Q: The target is a bacterial STAS/SEC14 domain-containing protein.

Target sequence: MFESEYARCEYIEKDNVVFHTWKKEAHYDDYRDPVKASLELLRDHENSVFIVDARNGFEDVPEDVEWGFKWFLPELKKTGCKIWGFILPQVCQIEGEIDLWTKEIEKNFRVIRAESYEDIVKQIGVGV

Starting minibinder sequence: DIERILRELMEILQRIAERRDGPDRRVIERFMRFLAILWILYRRGGSDEDMIEILEKEMERFLKEIRDPALKEEFRRLFREFEREIRRAIS

Every structure and outcome here is a computed prediction, not a laboratory measurement.

Binder R30, in helix 2, rests against target E59. What is the binding consequence of R30E?

A: Predicted binding is essentially unaltered, so the starting design remains the parent sequence. The glutamate only grazes target E59, which gains a backbone hydrogen bond with binder F34. Binder I37 and R44 add packing, while R43 and R61 lose their salt bridges to target E66 and E95. These gains and losses may offset one another.

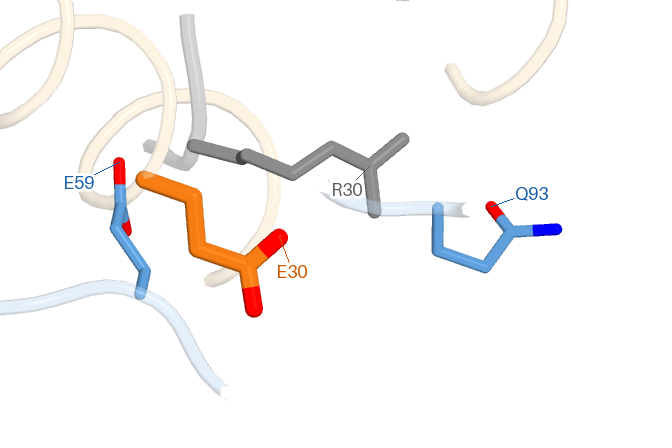
R30E near target E59 and Q93, with the old side chain in gray, the new one in orange and target residues in blue. These views use one predicted model apiece and draw its polar contacts as dashes; the discussion ignores those that don't recur across predictions.

Q: Binder R44, in helix 2, lies against target F69 and forms a salt bridge with target E104. Is R44D likely to hurt the interaction?

A: Yes, it is predicted to hurt badly. The short aspartate loses both contacts and only brushes target K70 and K107. It probably lacks the reach to cover F69, and its negative charge is a poor match for E104.

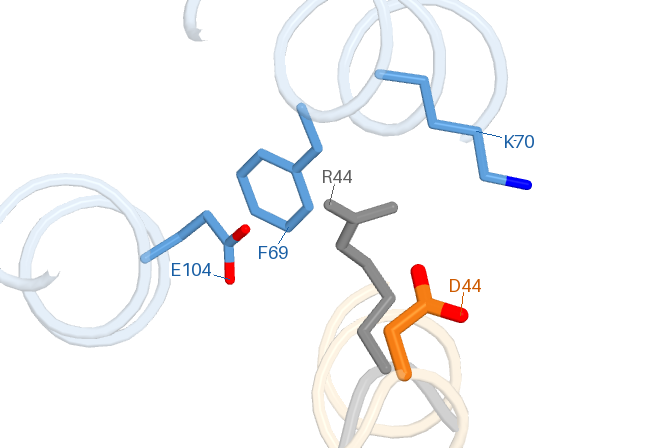
R44D with target F69, K70 and E104.

Q: Binder M51, in helix 3, makes only glancing contact with target K103. What does M51R do to the strength of the complex?

A: It weakens the modelled complex. The arginine finds no lasting partner on the target. Binder R61 trades its contacts with target E95 for a hydrogen bond to the backbone of target Q93, and binder R44 sits close to the like charge of target K107. Extra positive charge may be unwelcome near these target lysines.

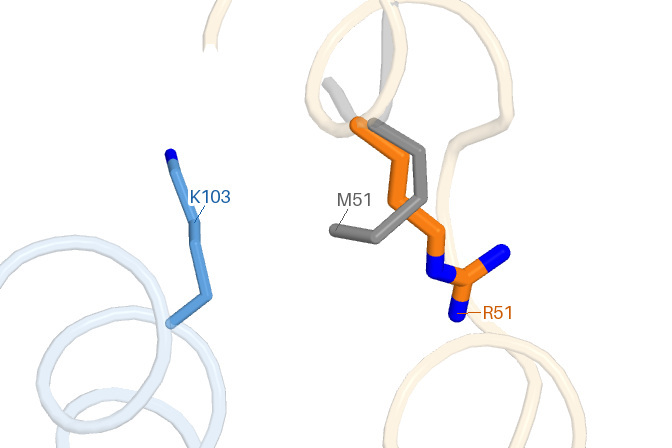
M51R with target K103.

Q: Back at binder R44, with its contacts to target F69 and E104, how well does the binder bind after R44F?

A: Less well than before, according to the prediction. The ring settles against target E66, F69 and K70, and binder I40 reaches target V65, but the salt bridge to E104 is gone. In this parent sequence, the added packing apparently falls short of replacing what arginine supplies.

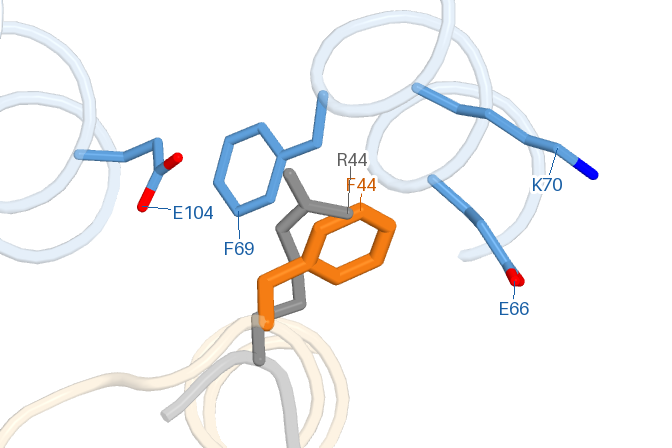
R44F with target E66, F69, K70 and E104.

Q: Binder G46 sits in a loop and has no consistent contact with the target. Does G46A give better affinity than the parent sequence has?

A: Yes, predicted affinity is better, and this mutant becomes the parent sequence. Alanine does not engage the target either, so contacts do not explain the gain. One possibility is that alanine, being less flexible than glycine, steadies the loop between the two binding helices.

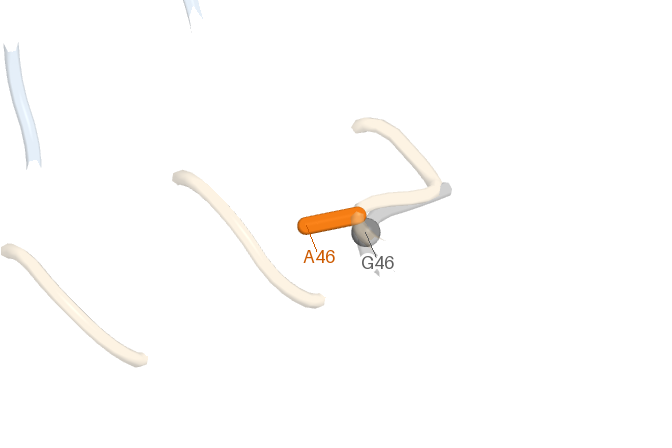
G46A, with no target residue close enough to be drawn.

Q: Binder E58, in helix 3, just grazes target G96. What does E58N do to affinity?

A: It sharply reduces predicted affinity. The asparagine skims target G96 and D99, while binder I54 loses its packing against D99. Removing a charge and introducing a poorer helix former might disturb helix 3 here, but the small contact changes hardly account for so large a drop.

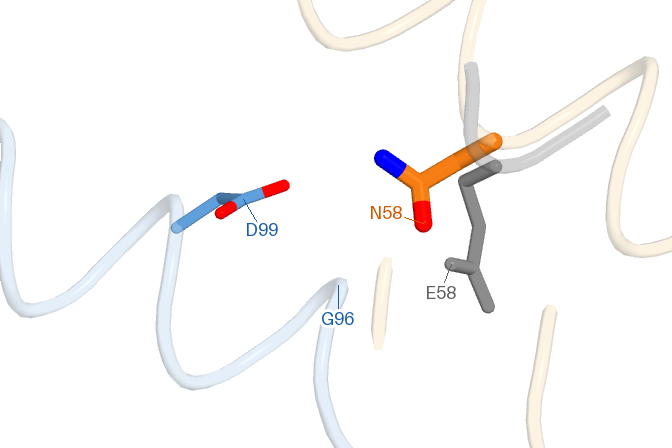
E58N with target G96 and D99.

Q: Binder R33, in helix 2, forms a salt bridge with target E59. How would you sum up the effect of R33N on binding?

A: Predicted binding is enhanced, and the parent sequence now carries G46A+R33N. The asparagine gives up the salt bridge and hydrogen bonds to the backbone of target D60. Binder I37 gains packing against target P62, though binder L41 loses it against target E104. A short polar side chain may fit this target loop more closely than a long, flexible arginine.

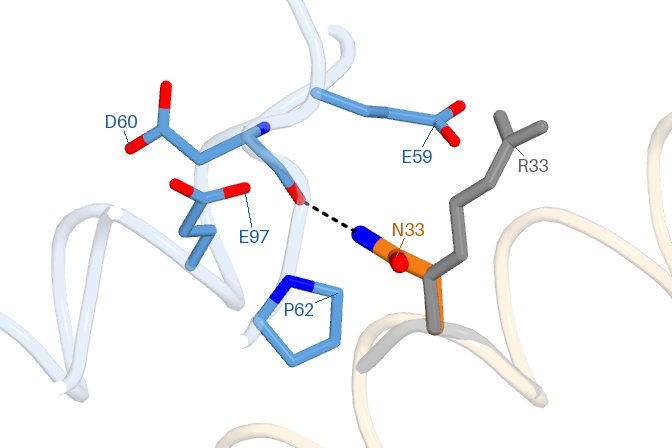
R33N with target E59, D60, P62 and E97.

Q: Binder I40, in helix 2, nestles against target P62, E66 and F69. Is I40M likely to harm the interaction?

A: Yes, the prediction is that it does. Methionine keeps those contacts and adds target V65, while binder R30 and L41 gain interactions with target E59 and E104. The contacts therefore do not explain the decline. Perhaps the flexible methionine costs more to hold in place than the compact isoleucine.

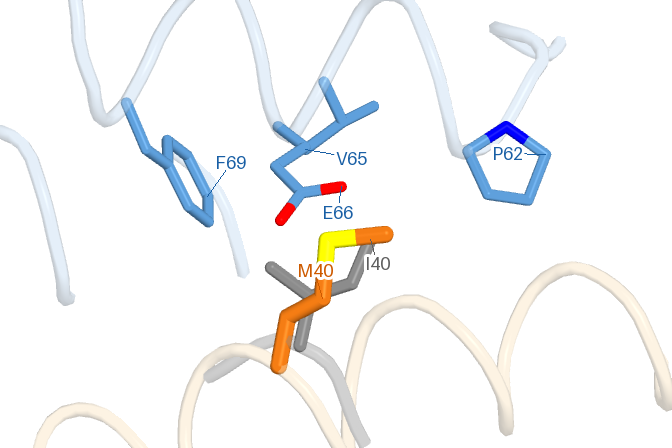
I40M with target P62, V65, E66 and F69.

Q: Binder R43, in helix 2, has no stable target partner in the current parent sequence. What does R43E do to the strength of the complex?

A: Nothing notable is predicted, and the replacement is not kept. The glutamate also stays clear of the target, which may be why the charge reversal is tolerated. Binder R61 swaps its salt bridge with target E95 for a hydrogen bond to the target Q93 backbone, and binder I40 slips off target E66.

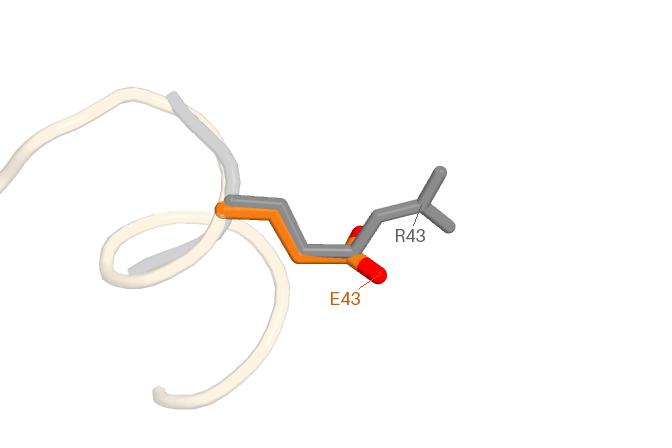
R43E, with no target residue near enough to show.

Q: Binder L38, in helix 2, leans on target L100. After L38V, how well does the binder bind?

A: It is expected to bind about as well as before, so leucine stays. Valine still reaches target L100, suggesting that a smaller nonpolar side chain is enough. Among the shifts elsewhere, binder R30 gains a salt bridge with target E59 and binder R61 loses packing against target E95.

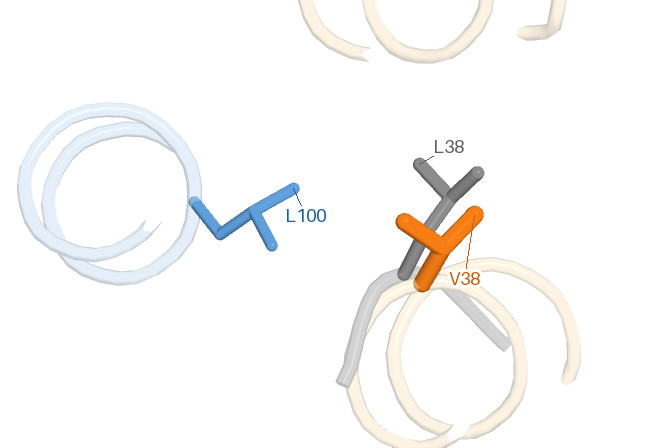
L38V with target L100.

Q: At that same contact with target L100, does L38K give better affinity than the parent sequence has?

A: No, computed affinity is poorer. Lysine still lies against target L100, which binder M51 now touches too, and binder R30 pairs with target E59. The likely cost is placing a charged group beside a hydrophobic patch, where it would be partly cut off from water.

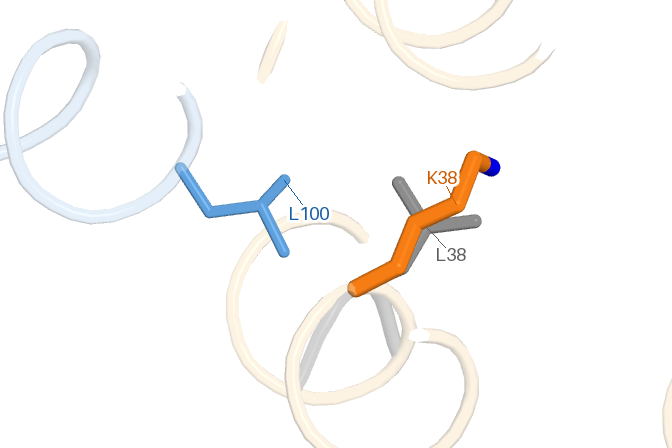
L38K with target L100.

Q: Binder R44 now rests against both target F69 and E104, keeping its salt bridge to the latter. What does R44F do to affinity in the G46A+R33N parent sequence?

A: It leaves predicted affinity about level, and arginine is retained. The ring again meets target E66, F69 and K70. This time there is also a backbone hydrogen bond with target K107, and binder L41 gains packing against target K103 and E104. These additions may make up for the missing salt bridge, unlike in the earlier R44F mutant.

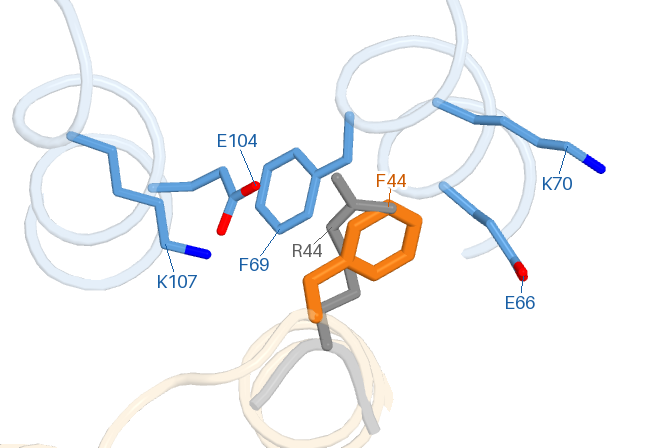
R44F with target E66, F69, K70, E104 and K107.

Q: Binder N33 hydrogen bonds to the backbone of target D60. What is the consequence of N33A for binding?

A: Predicted binding is reduced. Alanine touches target E59 but cannot make the side-chain hydrogen bond. Among other shifts, binder I37 loses the packing against target P62 that arrives with R33N. This suggests that asparagine helps through its polar group, and that being small is not sufficient.

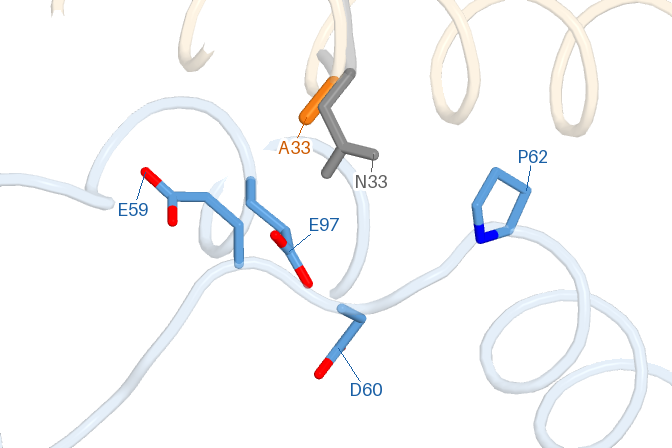
N33A with target E59, D60, P62 and E97.

Q: Binder L41, in helix 2, sits against target F69 and L100. Is L41V likely to hurt the interaction?

A: No, it is predicted to help, and the parent sequence becomes G46A+R33N+L41V. Valine keeps both hydrophobic contacts. Binder R30 gains a salt bridge with target E59, and binder R44 gains a backbone hydrogen bond with target K107, although their positive charges come close. Binder I40 and R61 lose packing against target E66 and E95, respectively. The smaller side chain may let helix 2 seat more comfortably.

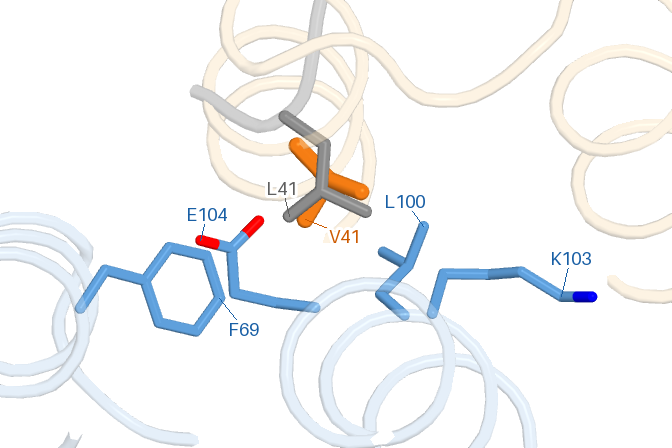
L41V with target F69, L100, K103 and E104.

Q: Binder D50, in helix 3, lies against target K103 and forms a salt bridge with it. What does D50L do to the strength of the complex?

A: It weakens the predicted complex. Leucine still touches target K103, and binder M51 picks up target L100, but the charge pairing is lost. This lysine seems to favor an acidic partner over nonpolar contact alone.

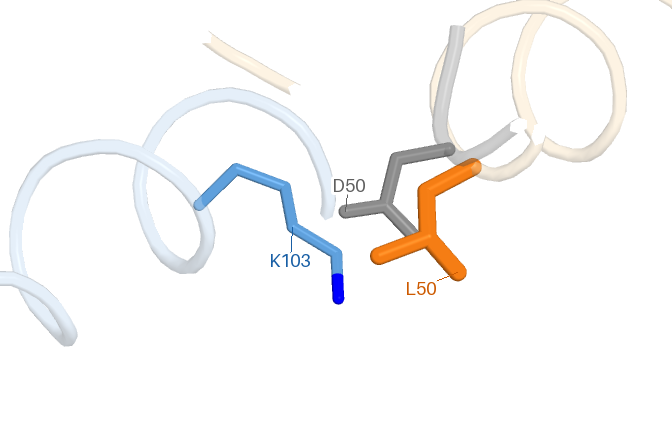
D50L with target K103.

Q: Binder P23, in helix 2, makes no sustained contact with the target. How well does the binder bind after P23V?

A: About as well as before in the prediction, so proline stays. Valine is equally uninvolved and the other contacts are unchanged, as might be expected away from the interface.

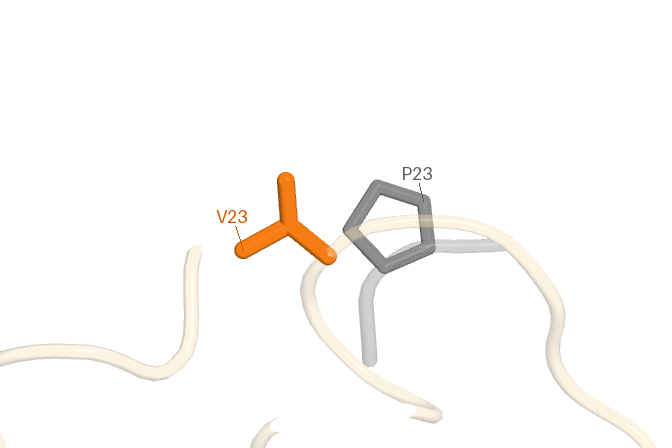
P23V, with no target residue close enough to appear.

Q: Binder E58 still only brushes target G96. Does E58N give better affinity than the G46A+R33N+L41V parent sequence has?

A: No, predicted affinity is about equal, and glutamate is kept. The asparagine grazes target G96, and binder R61 gains a hydrogen bond to the backbone of target C92. Binder I54 holds on to target D99 this time, which may partly explain the contrast with the earlier steep drop. The effect of a replacement can depend on the sequence around it.

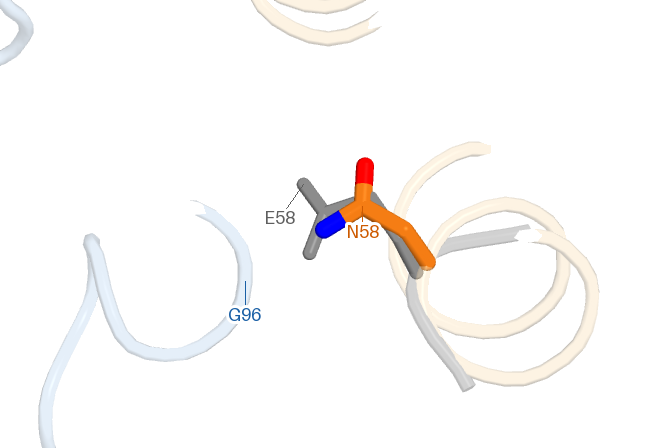
E58N with target G96.

Q: Binder L38 remains against target L100. What does L38M do to affinity?

A: It leaves modelled affinity much the same and is not carried forward. Methionine maintains the contact with target L100, and binder M51 joins it there. Alongside the valine and lysine mutants, this suggests that nonpolar character matters more than exact shape at position 38.

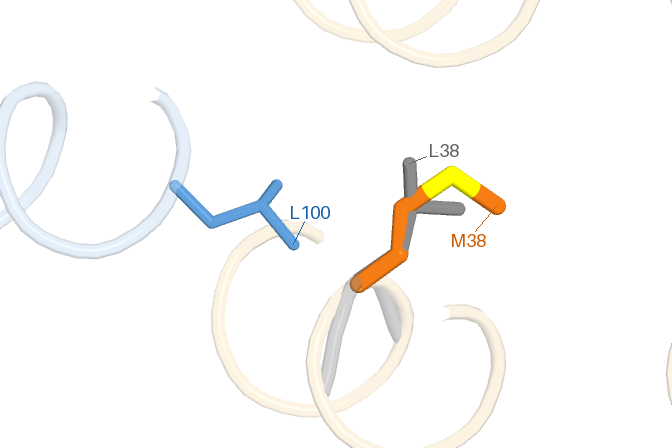
L38M with target L100.

Q: Which design comes out best overall?

A: The G46A+R33N+L41V mutant, which is predicted to bind far better than the starting design and has a confidently modelled interface.

Final sequence: DIERILRELMEILQRIAERRDGPDRRVIERFMNFLAILWIVYRRGASDEDMIEILEKEMERFLKEIRDPALKEEFRRLFREFEREIRRAIS

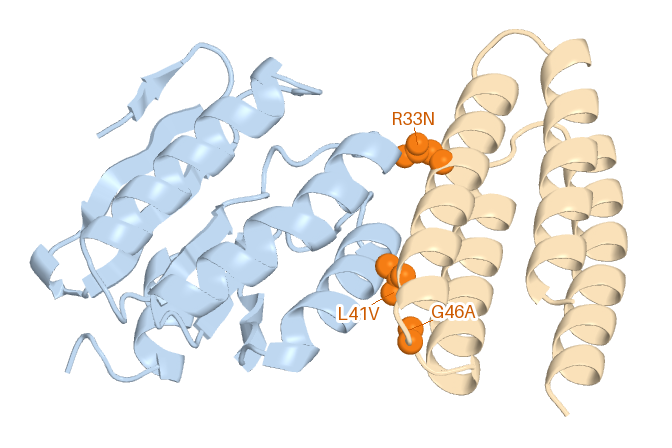
The whole final complex, with the target in pale blue, the binder in pale orange and the side chains that differ from the start as orange spheres.

Q: What does this target want from a binder?

A: The predictions favor a nonpolar center with polar and charged partners around it. Binder F34, A36, I37, L38, I40 and V41 in helix 2, together with I54 in helix 3, cover the target surface formed by P62, V65, F69, G96 and L100. Compact branched side chains do well here, with isoleucine preferred to methionine at 40 and valine to leucine at 41. Position 38 accepts leucine, valine or methionine.

At the rim, the predictions favor asparagine at binder position 33 for the backbone of target D60, and aspartate at 50 for target K103. Arginine at 44 serves both target F69 and E104, and phenylalanine matches it in only one of the two parent sequences tried. Binder R30 pairs with target E59, though glutamate is tolerated there in the starting design. Binder K57 pairs with target E95 and D99, and binder R61 meets target Q93, but neither is tested by replacement. Away from the interface, alanine is favored over glycine at loop position 46.

The predictions argue most strongly against aspartate at binder position 44, and also against lysine at 38, alanine at 33, leucine at 50 and arginine at 51. Asparagine at 58 is risky, being very damaging in one setting and neutral in another. Extra contacts alone do not ensure better predicted binding, which appears to depend on suiting each side chain's size and charge to the surface it faces.